Q: Here are the two sequences, starting with the target.
Target, a MerR family DNA-binding transcriptional regulator from Planctomycetota, possibly one domain of it: MLGLEAFVRVKQAAAMLGVSPNTIRAWGADGKIPEYRHPVNNYRLYKLADLEKLLRQLEKSVSRISPTERRPKSR
Starting antibody Fv, HC and LC: VH: QVQLVQSGGGLVKPGGSLRLSCAASGFTFSKQRMSWIRQAPGKGLEWVSDIYQDGNKKEYADFVKGRLTISRDNVKNSMYLHMNSLRVEDTAVYYCARFFIGFDVWGQGTLVTVSA VL: EIVMTQSPGTLSLSPGETATLSCRASQMIEFNFVAWYQQRRGQAPRLLIYGASNRYTDTPDRFRGSGSGTDFILTISRLEPEDFAVYYCQYFYSPPLTFGQGTKLEIK

Computed backbone of the complex, before any changes:
Amino acid sequence: MLGLEAFVRVKQAAAMLGVSPNTIRAWGADGKIPEYRHPVNNYRLYKLADLEKLLRQLEKSVSRISPTERRPKSR
Amino acid sequence: QVQLVQSGGGLVKPGGSLRLSCAASGFTFSKQRMSWIRQAPGKGLEWVSDIYQDGNKKEYADFVKGRLTISRDNVKNSMYLHMNSLRVEDTAVYYCARFFIGFDVWGQGTLVTVSA
Amino acid sequence: EIVMTQSPGTLSLSPGETATLSCRASQMIEFNFVAWYQQRRGQAPRLLIYGASNRYTDTPDRFRGSGSGTDFILTISRLEPEDFAVYYCQYFYSPPLTFGQGTKLEIK
């Protein structure tokens, strides 16, 4: 169904993830997040679902790089 | 894993003050916008306030104007709601939540009761 | 300010039935920034649907969001006992972040 997908532009994606707009553009260019183009004005667009997946991946990385908290038995 | 744990709350008389706390773990707190939402007994959800990632920008609902102050400490991974000049109609469960694609992570709620 | 109006106020159904909950916005919502939450008695709300139609993590696939513009629907197929709760829709873009009044889904 047309219009069901929720997209955001670069500035909003950046604000949602707490990074700069240039970081979002770089992630789109590197394929870290899928990037779409608006059919009329060619703006970069990002799906909310893809941003959700990326945030979950970043959260896992934060847990692994906490050097003062090691839990050898927690798998 | 990703978790918000709340503390504070209690019973106060009209005109009184309280400070609510919300401690975050399992995500990069300093990169996430945070919010307070409240719910009066038997009523619906009502947005109260937001605070942006660095604490420099804040938003408040009209009904709290000048009485509530939101703040955050990104070193302690904690957010606060300082409540002043409390009224009986401020009686509610107060939730902290992460502001992302929705309020996707919620604290357990803290009851504030304002009663003579 | 965008006002979100839910209907019905209360919906009485039996397990196994399908629930249809409506949420109407007072103006057109671009980019479908509508969220749906479930609140079971005595618990904090939990996010079910974001962006009108995306299921959040651990939302069962019997929950389906749809709609665009001003009219949004939450459909819950094959109702289970734990689904009898209060449901809120929400405009989720810019303050004020208004919630609907809620729809209570109760056992008939």
Which part of the target is the site?

A: It combines the stretch from G3 to V19 with the helical stretch from L48 to V62. M16, L17, L48, L51 and L55 offer greasy surface, while E52, R56 and E59 add charge. Residues are numbered sequentially along each chain. The structures and binding outcomes here are computational estimates; nothing has been measured.

Q: Start with HC F100P/LC N54P. In H3, F100 packs on target M16, L17, L51, E52 and L55; in L2, N54 lightly touches target A49. Does this double swap weaken binding?

A: Yes, by a wide margin, in the predictions, so the starting design remains the baseline. Neither new residue gets a reliable modelled placement. A likely reason is that proline is too small to replace the phenylalanine ring's greasy contacts, though the N54P share is unknown.

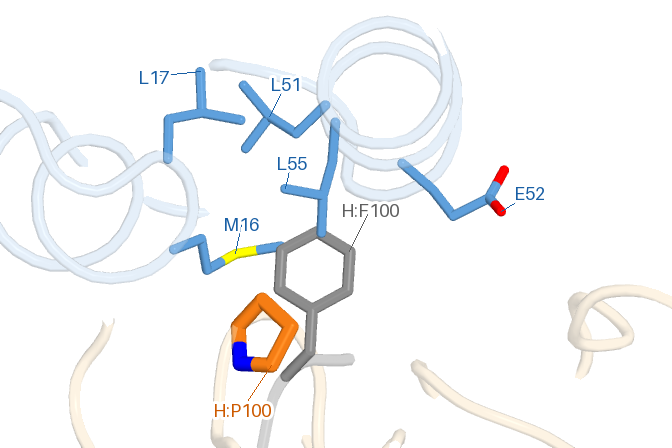
Close-up of HC F100P with target M16, L17, L51, E52 and L55; the old side chain is gray, the new one orange and the target blue. In every panel, a dashed line is a polar contact in that particular model; the text goes by what most predictions agree on, which may be fewer bonds.

Q: Next, HC K31Y/Q32F in H1. K31 grazes target M16, L17, G18 and V19, and Q32 grazes M16, L17 and L55. Real talk, is it bad news for binding?

A: Yes, predicted binding suffers, and the baseline stays put. The model can't place either aromatic ring with confidence. The old contacts are too light to explain the drop; perhaps two neighbouring rings simply fit poorly here.

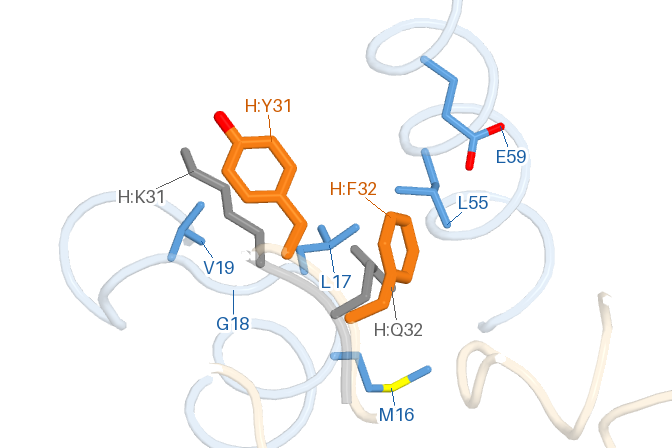
HC K31Y/Q32F laid onto the earlier design's pose, with target M16, L17, G18, V19, L55 and E59.

Q: Staying in H1, take HC G26R/T28A. G26 lightly touches target E59, and T28 lightly touches V62. Quick sanity check: gain, loss, or wash?

A: Gain, as predicted, and this variant becomes the baseline. Yet neither R26 nor A28 keeps a steady contact with the target, so the contacts don't explain the improvement, and the two swaps can't be separated.

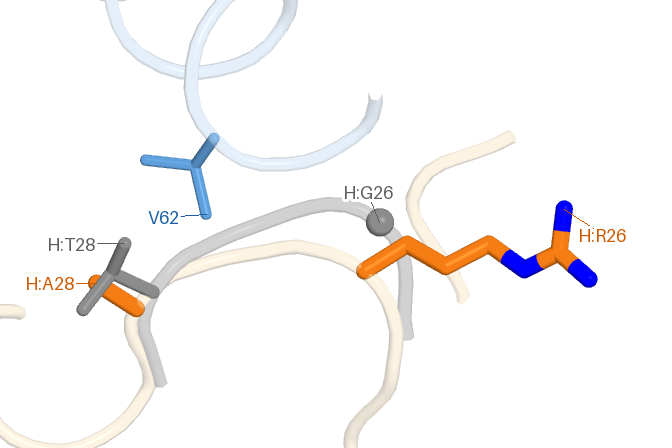
Close-up of HC G26R/T28A beside target V62.

Q: On that new baseline, try HC F100T/D104H, both in H3. F100 packs on target M16, L17, E52 and L55, and D104 forms a salt bridge with target R56. Rank it against the baseline: which binds the target more strongly?

A: The baseline, by a large predicted margin, so it stays. T100 and H104 both lack a trustworthy pose. Threonine offers far less greasy surface than phenylalanine, and histidine lacks aspartate's negative charge to pair with R56. Either loss could matter; the pair doesn't say which dominates.

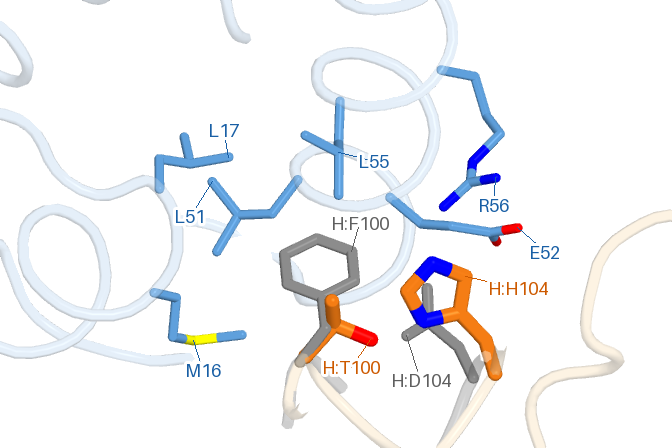
HC F100T/D104H laid onto the earlier design's pose, with target M16, L17, L51, E52, L55 and R56.

Q: Over to L2, with LC G51A/Y56N. G51 sits lightly against target A6 and L48; Y56 packs on target E52 and hydrogen-bonds to target R56. What happens to binding if we go with it?

A: It gets much weaker in the predictions, and the baseline is unchanged. Neither replacement is placed confidently. Asparagine has no ring to replace the tyrosine's packing, while even alanine's small side chain might crowd the spot beside A6 and L48. The blame can't be divided.

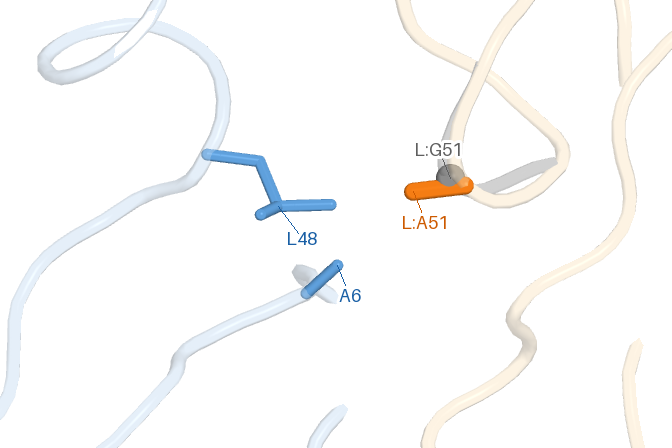
LC G51A laid onto the earlier design's pose, with target A6 and L48.

Q: Now HC I101L/LC F33Y. I101, in H3, packs on target M16 and L48; F33, in L1, packs on V8 and L48. Does that weaken binding?

A: Yes, it's predicted to, so neither swap is carried forward. Oddly, the contacts look richer: L101 still packs on M16 and L48 and adds E52, while Y33 packs on V8 and hydrogen-bonds to target Q12 and the backbone of F7. HC Q53 also gains packing on G18. The contacts don't explain the loss.

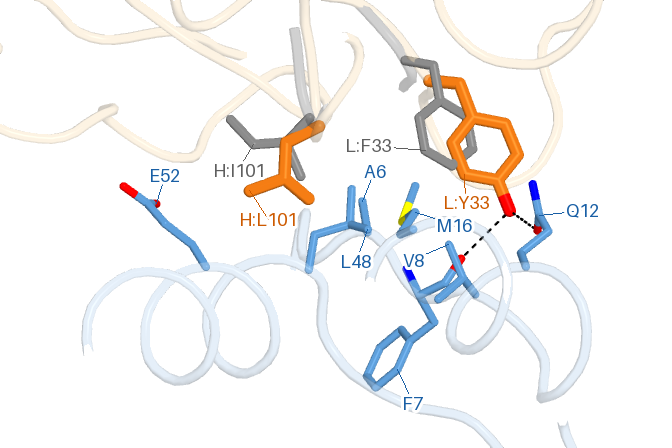
Close-up of HC I101L/LC F33Y with target A6, F7, V8, Q12, M16, L48 and E52.

Q: How about LC Y50Q/N54T? Y50, a framework residue, packs on target L48, A49 and E52 and hydrogen-bonds to E52. N54 only brushes A49. Real talk, is it bad news for binding?

A: Yes, predicted binding suffers badly, and the baseline holds. Q50 and T54 have no dependable pose. Glutamine can still hydrogen-bond but has no aromatic ring, so lost packing is a reasonable suspect, with N54T's part unresolved.

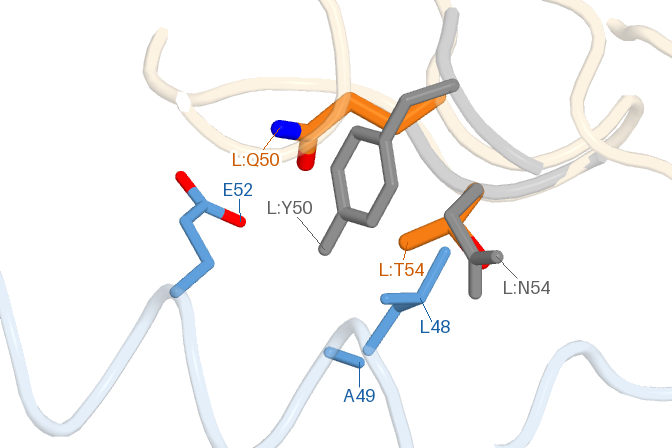
LC Y50Q/N54T laid onto the earlier design's pose, with target L48, A49 and E52.

Q: Then HC F27L/R98K. F27, in H1, packs on target E59. R98, in H3, forms a salt bridge with E59, though it also lies near the like-charged R56. Quick sanity check: gain, loss, or wash?

A: Loss, and a large one by prediction; the baseline stays. Neither L27 nor K98 is confidently placed. Lysine keeps the positive charge, so charge alone doesn't seem to be enough. Arginine's larger, flatter head group may suit the spot better, but losing F27's ring could also contribute.

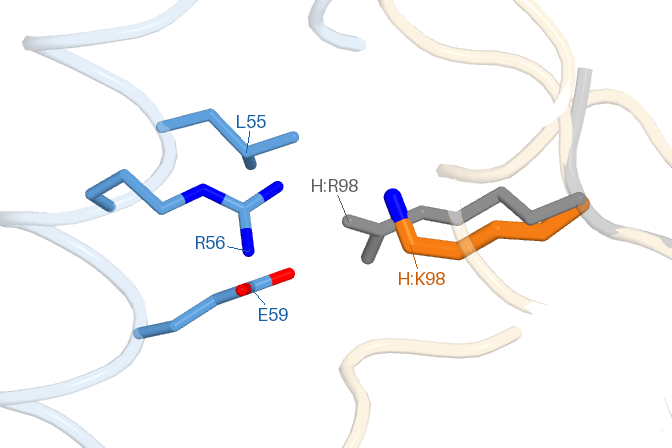
HC R98K laid onto the earlier design's pose, with target L55, R56 and E59.

Q: Next is HC F99M/LC T57W. F99, in H3, has no steady target contact. T57, in L2, hydrogen-bonds to target E52 through both its backbone and its side chain. Rank it against the baseline: which binds more strongly?

A: The variant appears stronger in the predictions and takes over as the baseline. M99 still makes no steady contact, whereas W57 packs on target R56. Tryptophan's broad aromatic face could favor that positively charged neighbour, but the whole pose shifts too, so the credit stays shared.

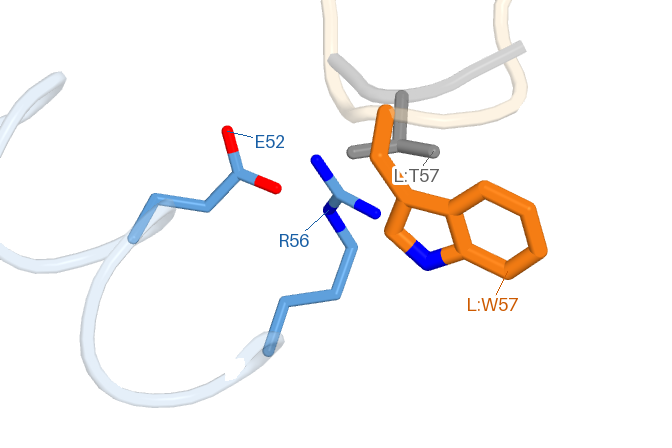
Close-up of LC T57W with target E52 and R56.

Q: With those swaps in place, consider LC F33Y/Y93R. F33 packs on target A6, V8 and L48, while Y93, in L3, lightly touches Q12. What happens to binding if we go with it?

A: It improves, according to the predictions, and the pair joins the baseline. The contacts don't show why: Y33 now only grazes F7, V8 and Q12, and R93 still just brushes Q12. F33Y also appeared in a losing pair with I101L, so its effect may depend on its surroundings.

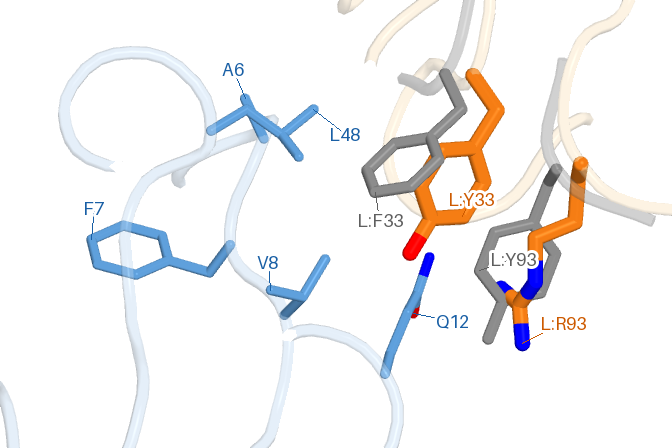
Close-up of LC F33Y/Y93R with target A6, F7, V8, Q12 and L48.

Q: What about HC R98S/LC Y33Q? R98 holds its salt bridge with target E59, and Y33 lightly touches F7, V8 and Q12. Does this weaken binding?

A: Yes, heavily, by prediction, so the baseline is kept. S98 and Q33 both lack a confident pose. Serine is short and uncharged, so it can't replace the salt bridge to E59. That is the likelier cause, though Y33Q isn't tested alone.

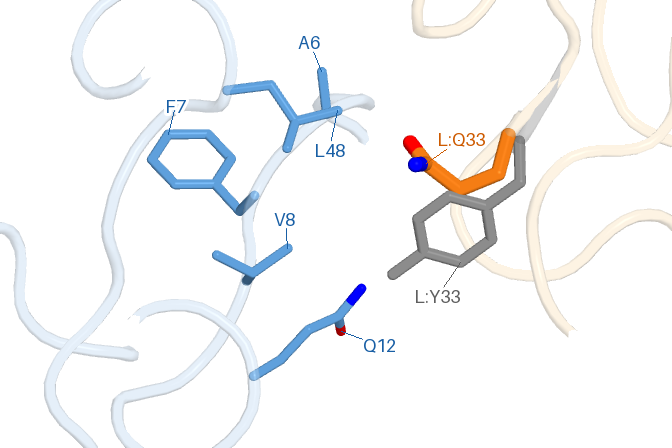
LC Y33Q laid onto the earlier design's pose, with target A6, F7, V8, Q12 and L48.

Q: Two swaps in L1 now, LC F31T/Y33L. F31 lightly touches target E5 and A6; Y33 grazes F7, V8 and Q12. Real talk, is it bad news for binding?

A: No, it's neutral news: predicted binding is about the same, and the baseline isn't replaced. T31 packs on E5, while L33 has no steady contact. Since the old contacts were light, there was perhaps little to lose.

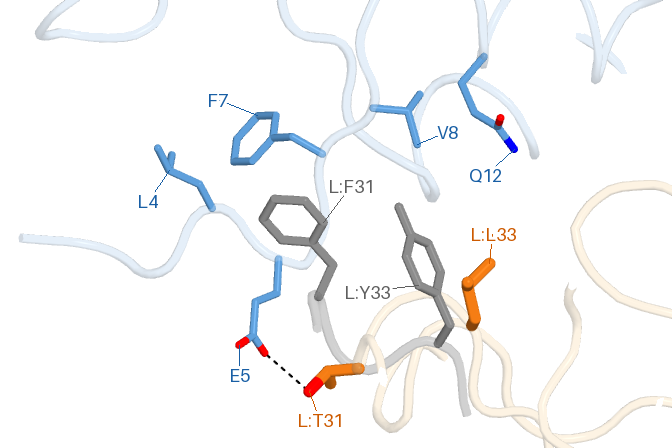
Close-up of LC F31T/Y33L with target L4, E5, F7, V8 and Q12.

Q: Back to H3 with HC F100S/LC W57Y. F100 packs on target M16, L17, L51, E52 and L55. W57 packs on target R56, and its backbone hydrogen-bonds to E52. Quick sanity check: gain, loss, or wash?

A: Loss, again a large predicted one, leaving the baseline alone. Neither S100 nor Y57 is reliably placed. Small, polar serine can't supply phenylalanine's greasy packing, which is probably a major part of the problem. What W57Y does on its own stays open.

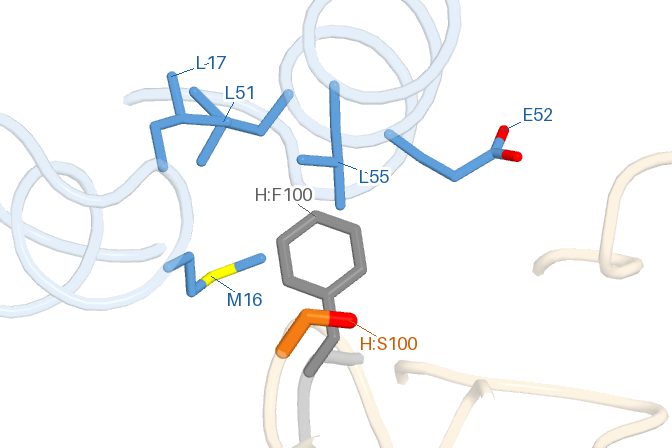
Close-up of HC F100S with target M16, L17, L51, E52 and L55.

Q: Consider HC I101V/LC V34L. I101 packs on target M16, L48 and E52; V34, in L1, has no steady target contact. Rank it against the baseline: which binds more strongly?

A: The variant, as predicted, and it becomes the baseline. V101 keeps only the packing on E52, and L34 still makes no steady contact. Elsewhere, LC F31 packs on E5 and A6 and LC N32 on A6, while W57 loses its backbone hydrogen bond to E52. The firmer L1 contacts may help, but neither swap can be singled out.

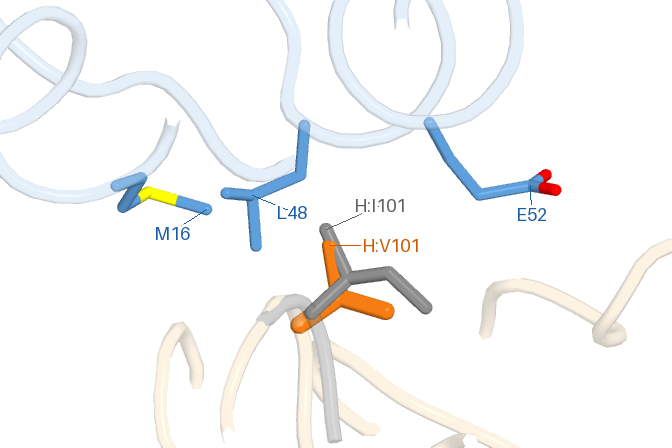
Close-up of HC I101V with target M16, L48 and E52.

Q: And LC Y33L/G51M? Y33 lightly touches target Q12, and G51 sits lightly against A6 and L48. What happens to binding if we go with it?

A: Binding gets much weaker in the predictions, and the baseline stands. Neither new side chain has a dependable pose. Y33L was neutral alongside F31T, so suspicion falls on G51M, whose long side chain may not fit beside A6 and L48. The baseline has changed since then, so that isn't proof.

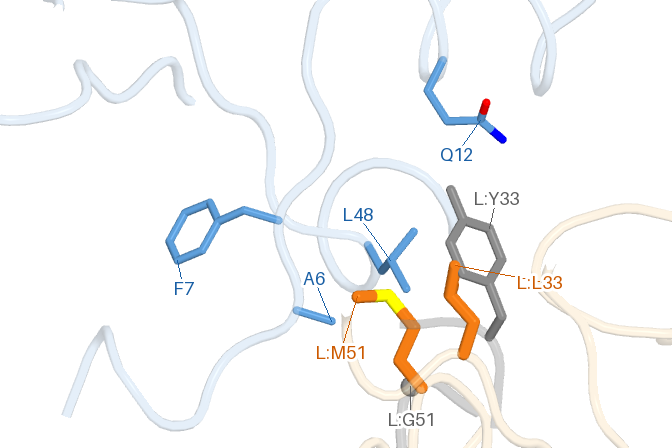
LC Y33L/G51M laid onto the earlier design's pose, with target A6, F7, Q12 and L48.

Q: Which design comes out best overall?

A: The I101V/V34L variant, predicted to bind far more strongly than the start. It carries HC G26R, T28A, F99M and I101V, plus LC F33Y, V34L, T57W and Y93R.
Best design, HC and LC: VH: QVQLVQSGGGLVKPGGSLRLSCAASRFAFSKQRMSWIRQAPGKGLEWVSDIYQDGNKKEYADFVKGRLTISRDNVKNSMYLHMNSLRVEDTAVYYCARMFVGFDVWGQGTLVTVSA VL: EIVMTQSPGTLSLSPGETATLSCRASQMIEFNYLAWYQQRRGQAPRLLIYGASNRYWDTPDRFRGSGSGTDFILTISRLEPEDFAVYYCQYFRSPPLTFGQGTKLEIK

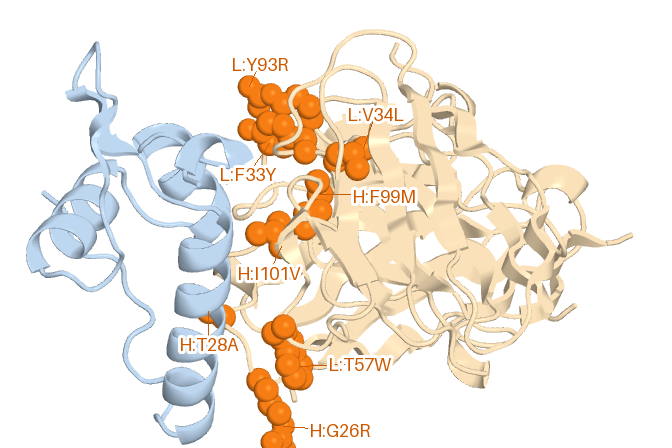
The whole final complex, with the target pale blue, the binder pale orange and the side chains that differ from the start shown as orange spheres.

Q: So what does this target want from a binder?

A: The predictions favor a large aromatic at HC 100, set into the greasy patch of M16, L17, L51 and L55. Proline, threonine and serine all sit in heavily losing variants there, each with a partner swap. They also favor arginine at HC 98, facing E59; lysine and serine both appear in large losses, again in pairs.

On the LC, keep the tyrosine at 50 for L48, A49 and E52, and the glycine at 51 near A6 and L48. Alanine and methionine at 51 both come with large losses, so added bulk looks risky. Tryptophan at 57 is a promising partner for R56, though its gain is shared with F99M.

At HC 101, valine appears in a gain and leucine in a loss, so a compact greasy residue seems the safer choice. LC 33 looks more forgiving, since its results vary with the accompanying swaps. Avoid paired aromatics at HC 31 and 32. Keep HC F27, HC D104 and LC Y56 as a precaution; their replacements were only tried in losing pairs. Finally, a longer contact list doesn't guarantee a better prediction, as I101L/F33Y shows.